The target was 3-dehydroquinate dehydratase from Verrucomicrobiota.

Target sequence: MQWEFFQSNHEGALIDKIAALADAKFDGLVFNPGAFTHTSVALRDALAGAGLRTVEVHISNIYRREEFRHHSYTAAVSQAVITGLGFEGYHAAVRFLLKA

Starting binder: GAPALIDLDNEDNFYDEDGNPKLKLAVIGADASLYGSRYARAKKNDRDLYLTLEYDEDAETATASVRDEDTDEVLESKTEDASGDADQEFTFNI

Folding the sequences together gives this model.
Amino acid sequence: MQWEFFQSNHEGALIDKIAALADAKFDGLVFNPGAFTHTSVALRDALAGAGLRTVEVHISNIYRREEFRHHSYTAAVSQAVITGLGFEGYHAAVRFLLKA
Amino acid sequence: GAPALIDLDNEDNFYDEDGNPKLKLAVIGADASLYGSRYARAKKNDRDLYLTLEYDEDAETATASVRDEDTDEVLESKTEDASGDADQEFTFNI
């Protein structure tokens, strides 16, 4: 079993990494796009093009925050969204991906 | 009961005939979103394992670790630069 962690503040690096995971035929992706969640059509298109089985995760409940955080460009191309469970959200996402 | 874990004691579950991993999962984040205590679970040698990613503010480094879920024993760890705009990338074969 292979686990890969990748963390970047650069949208282009995240895009390139998503493409690389698809090329390496990864079985699943847990993705917290941070602020790019609310701004990035480019990450949405990268996820759609990659076809990775994706769970989007947010540590905080984004619906309790500013109005501009209530929309996710990446949610529509994700299998599921988990928000507001803290780091347990990542664990739940991985458990989901491992069961399928 | 808990959902089925990947059984790492069965070699047919982990590696193909060429020794490549059969199951590949990635955790990707922006804005330091991945620093935390638990991301993934597997079972090996009757041990439940989990992965962590930790930031050391004083050293400006990130450390990814594979740990025993019951004892918190670090079984494998890797450290990378987390200063400035550095990206962090870690690969584990469990």

The structures and binding outcomes here are all predictions, with no laboratory measurements behind them.

## Candidate 1

Substituting A to T at binder position 30 and A to S at position 32 left predicted binding unchanged. T30 added hydrogen bonds to target S8 and N9 but exchanged contact with target F36 for G34, perhaps an even trade. S32 found no lasting partner, and the starting binder remained the baseline.

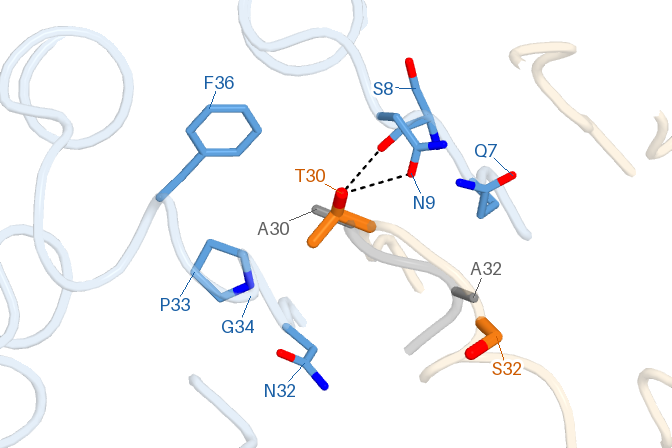
A to T at position 30 and A to S at 32 near target S8, N9 and F36, with old side chains gray, new ones orange and target residues blue. Throughout, dashed lines are the polar contacts of just the one model drawn; the text counts only contacts that most of the models share.

## Candidate 2

With S to V at position 37 and R to W at position 38, predicted binding was improved. Both original residues had only grazed the target. W38 now lay against target F5, F87 and Y90, while the V37 backbone hydrogen-bonded to target H91. A broad indole ring plausibly suited this aromatic patch, although the substitutions were tested together. Both entered the baseline.

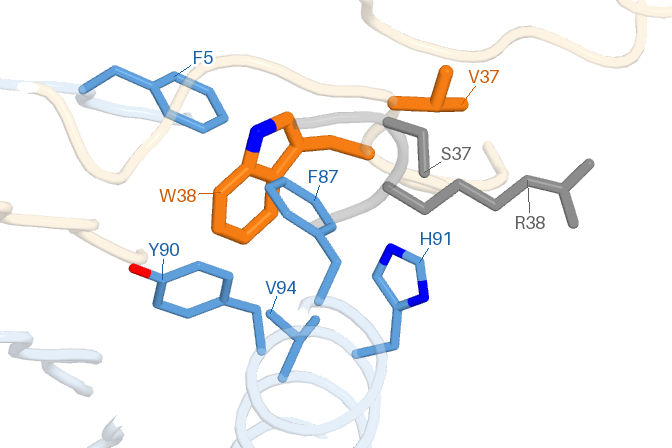
S to V at position 37 and R to W at 38, with target F5, F87, Y90 and H91.

## Candidate 3

Q to S at position 88 reduced predicted binding. Serine kept the backbone pairing with target Q7 but lost glutamine's side-chain hydrogen bond to it, probably for lack of reach.

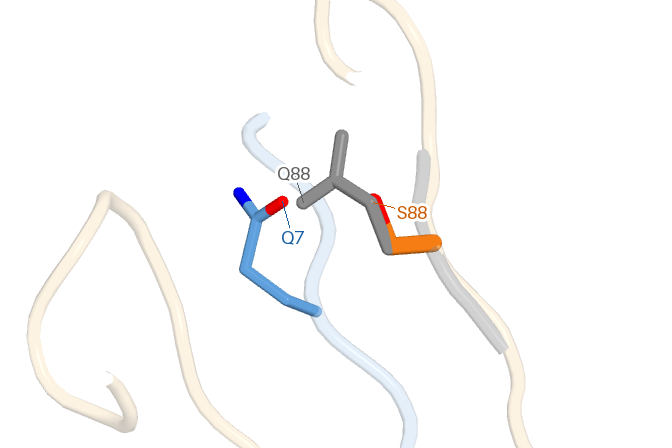
Q to S at position 88, beside target Q7.

## Candidate 4

Q to R at position 88 also reduced predicted binding. Arginine preserved both kinds of hydrogen bond to target Q7 and added packing, so the local contacts offered no explanation. Elsewhere, binder D31 lost its bonds to target N9 and A35.

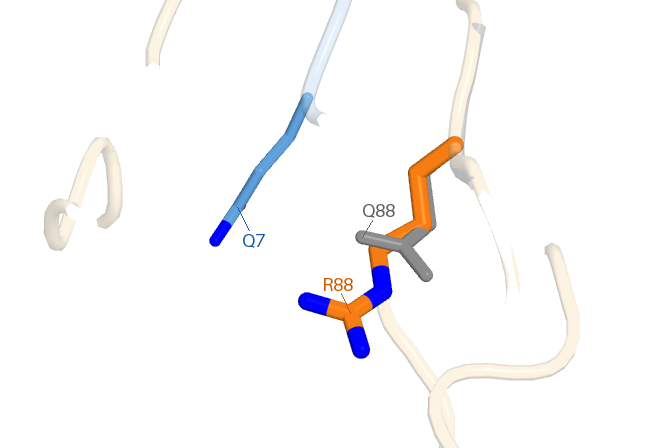
Q to R at position 88, beside target Q7.

## Candidate 5

When Y to V at position 35 was paired with D to E at position 87, predicted binding was greatly reduced. Valine could not supply tyrosine's hydrogen bond to target Q7. E87 retained aspartate's contacts with target F6 and S8 and also reached H10, which made position 35 the likelier, though unproven, cause.

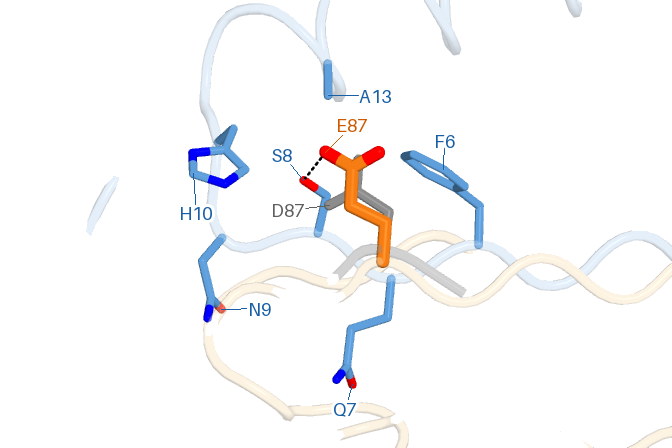
D to E at position 87, with target F6, S8 and H10.

## Candidate 6

After G to Y at position 36, predicted binding was reduced. The new ring rested on target F87, which glycine had hardly approached, but binder S33 lost its backbone hydrogen bond to target Q7. Glycine's flexibility may have helped seat the preceding loop.

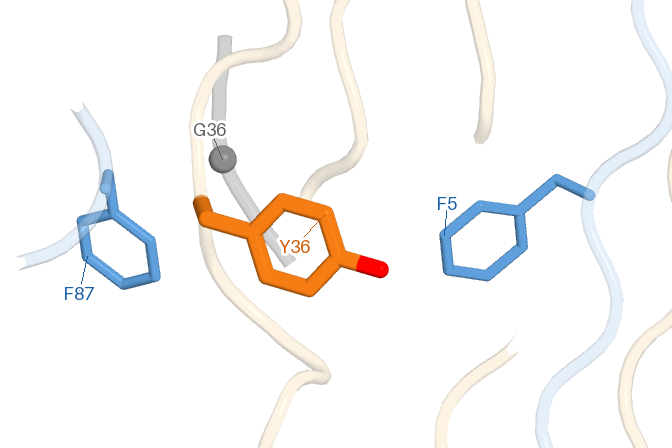
G to Y at position 36, with target F5 and F87.

## Candidate 7

The substitution W to M at position 38 reduced predicted binding. Methionine still touched target F5 but no longer reached F87 or Y90, and binder V37 lost its bond to target H91. This isolated change supported the value of W38, whose flat ring apparently covered the patch better than a slender, flexible chain.

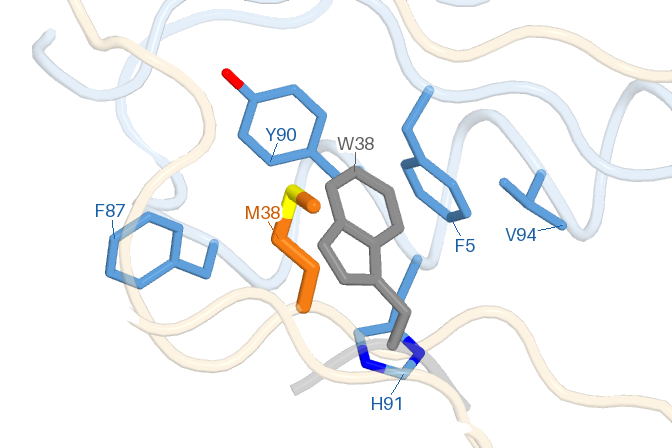
W to M at position 38, with target F5, F87 and Y90.

## Candidate 8

L to R at position 34 sharply reduced predicted binding. Leucine had nestled against target Q7 and Y90, with its backbone bonded to Q7. Arginine gave up these contacts and lay near target R65, probably adding charge repulsion to the cost of lost packing.

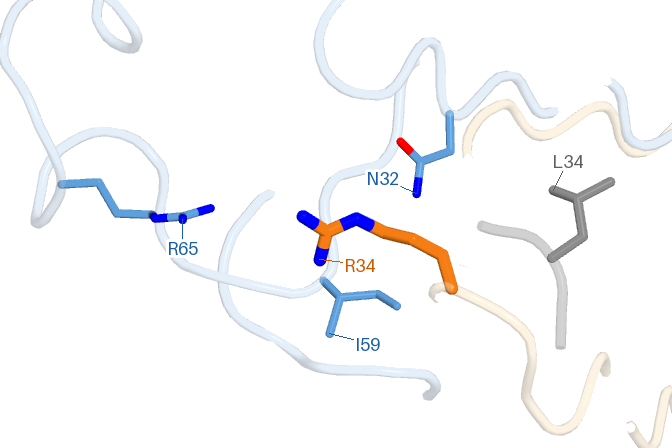
L to R at position 34 near target N32, I59 and R65, with the old binder overlaid on the new pose.

## Candidate 9

Together, A to L at position 40 and R to I at position 47 improved predicted binding. Alanine had touched only target W3, whereas leucine spanned W3 and F5. Position 47 had no persistent target contact in either form. Fuller hydrophobic coverage was a plausible explanation, though an indirect effect of I47 could not be excluded. Both substitutions joined the baseline.

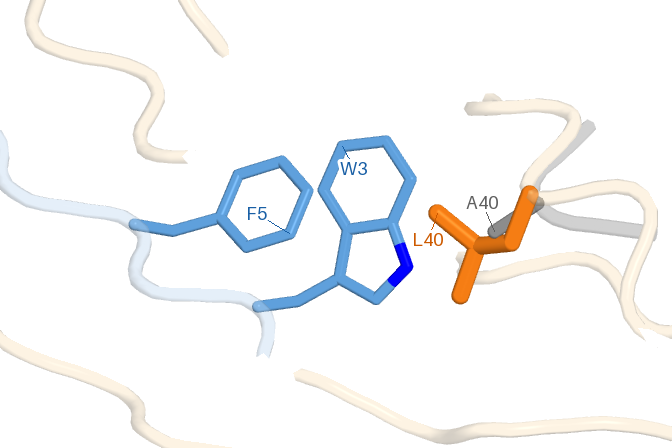
A to L at position 40, with target W3 and F5.

## Candidate 10

This candidate combined L to I at position 25 with G to L at position 29, and predicted binding was greatly reduced. I25 kept leucine's contacts and added target L97, while L29 met target Q7 and Y90. However, binder D31 and S33 lost hydrogen bonds to the target, suggesting that bulk at position 29 displaced the following loop.

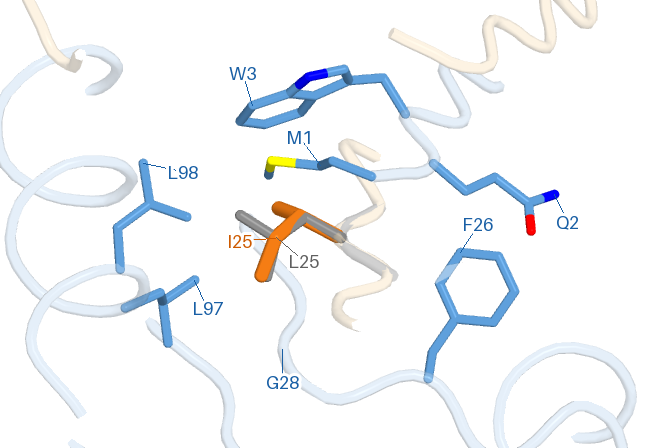
L to I at position 25, with target M1, W3, L97 and L98.

## Candidate 11

With F to R at position 14 and L to E at position 34, predicted binding was reduced. Position 14 only brushed target M1 before and after. E34 found target N32 and I59 and made a backbone bond to Y90, but surrendered leucine's packing against Q7 and Y90. As with arginine, a charged side chain seemed a poor replacement here.

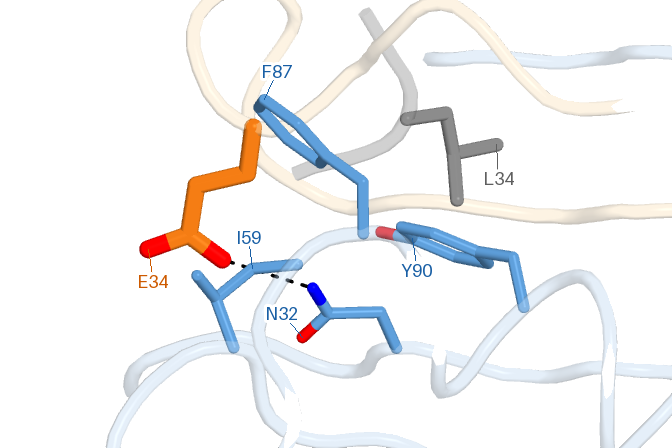
L to E at position 34 near target N32, I59 and Y90, with the old binder overlaid on the new pose.

## Candidate 12

P to I at position 3 and A to Y at position 30 left predicted binding much reduced. I3 reached target H91, and Y30 extended beyond target P33 to N9, G34 and F36. Although Y30 gained a backbone bond to target Q7, binder S33 and L34 lost theirs. Since threonine had been tolerated at position 30, the larger ring may have disturbed the loop.

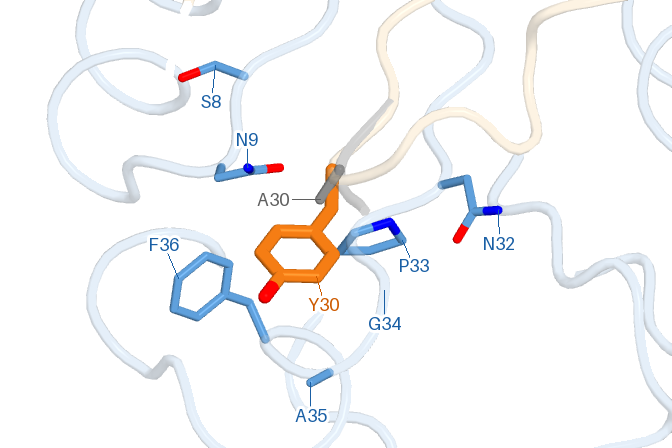
A to Y at position 30, with target N9, P33, G34 and F36.

## Candidate 13

Changing Q to E at position 88 reduced predicted binding. Glutamate kept the hydrogen bonds to target Q7, but neither it nor binder Y35 packed against that residue any longer. Taken with serine and arginine, this suggested that both the length and the neutrality of glutamine mattered.

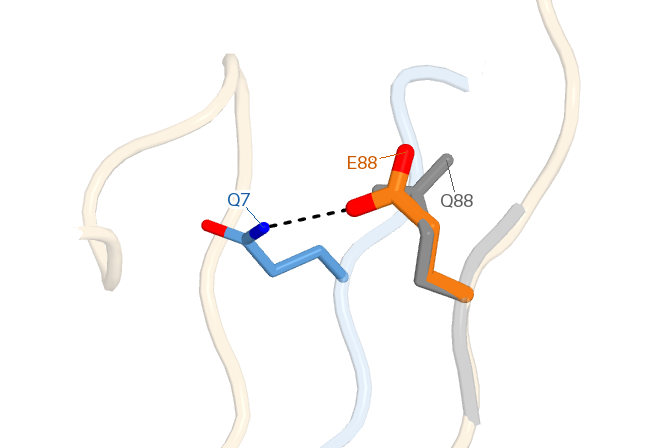
Q to E at position 88, beside target Q7.

## Candidate 14

After A to F at position 26, predicted binding was greatly reduced. The ring kept alanine's contacts with target L21 and F26 and added E4, F6, K17 and L29. Meanwhile, binder L23 and L25 lost touch with target M1, and binder V27 with target V30. The extra contacts probably reflected crowding around a closely enclosed strand.

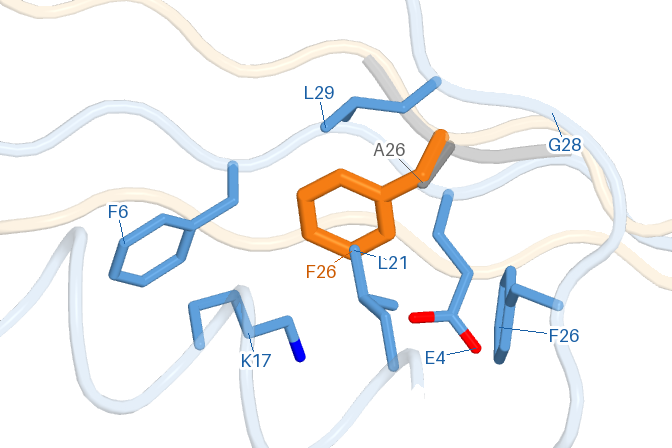
A to F at position 26, among target F6, K17, L21 and F26.

## Candidate 15

L to K at position 25, together with L to E at position 40, strongly reduced predicted binding. K25 formed a salt bridge with target D27 but lost M1 and L98, while E40 kept target W3 and lost F5. Placing charges against these nonpolar surfaces probably cost more than the ion pair returned, though the two effects were not separated.

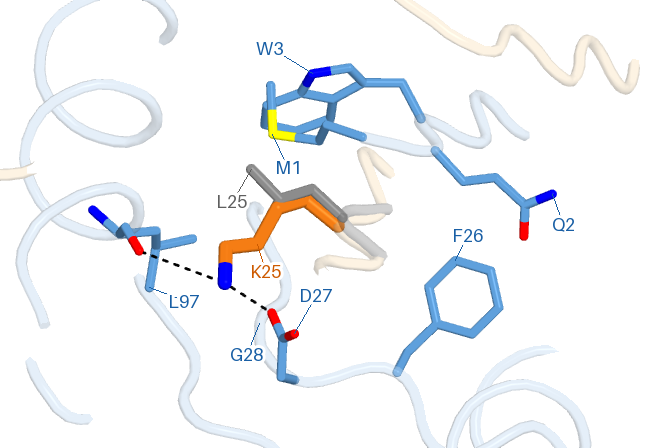
L to K at position 25, with target M1, W3 and D27.

## Candidate 16

A to D at position 59 improved predicted binding. Neither residue made sustained contact with the target from this loop, and the only contact gained was between binder L25 and target L97. The contacts did not readily explain the result. D59 was carried into the baseline.

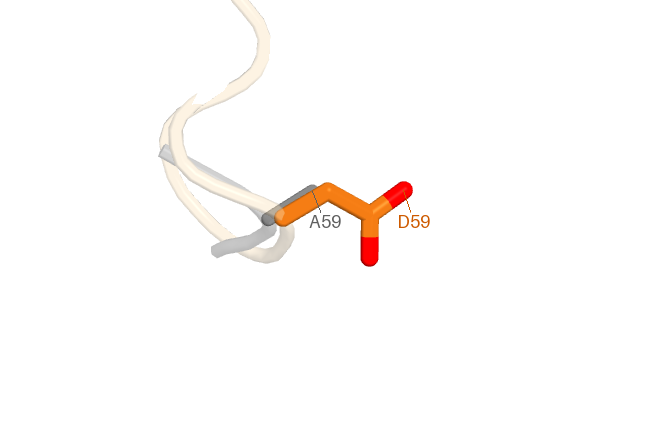
A to D at position 59, with no target residue near enough to show.

## Candidate 17

With L to F at position 23 and S to V at position 33, predicted binding was reduced. Both kept their earlier contacts, F23 adding target L98 and V33 adding target N32. Packing was lost elsewhere, including binder V27 against target W3 and binder Y35 against target Q7, so the added bulk may have unsettled neighbouring residues.

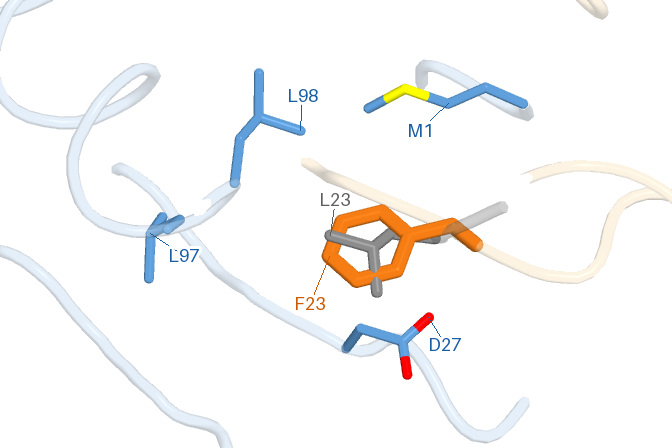
L to F at position 23, with target M1, D27 and L98.

## What the predictions favored

The best design was candidate 16, which carried V37, W38, L40, I47 and D59. Its predicted binding was greatly improved over the start, and its interface was modelled with confidence.

Final binder: GAPALIDLDNEDNFYDEDGNPKLKLAVIGADASLYGVWYLRAKKNDIDLYLTLEYDEDDETATASVRDEDTDEVLESKTEDASGDADQEFTFNI

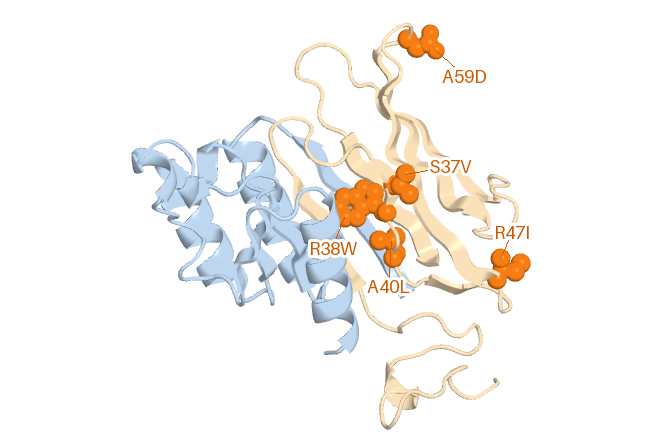
The final complex, with the target pale blue, the binder pale orange and side chains that differ from the start as orange spheres.

Backbone pairing framed the modelled interface: binder residues 23 to 30 bonded along two target strands, and residues 88 to 94 paired with the target's N-terminal stretch. Within this frame, the predictions favored hydrophobic leucine at binder position 25, small residues at 26 and probably 29 and 30, and neutral glutamine at 88. Binder I28, never varied, lay against target F6, L21, L29 and F31.

Alongside these strands, they favored a broad aromatic ring at binder position 38 for target F5, F87 and Y90, leucine at 34 and glycine at 36. Paired substitutions also pointed to tyrosine at 35 and leucine at 40. They disfavored charge at the hydrophobic sites, and extra bulk that gained contacts at the expense of neighbouring packing or the loop's hydrogen bonds to target Q7.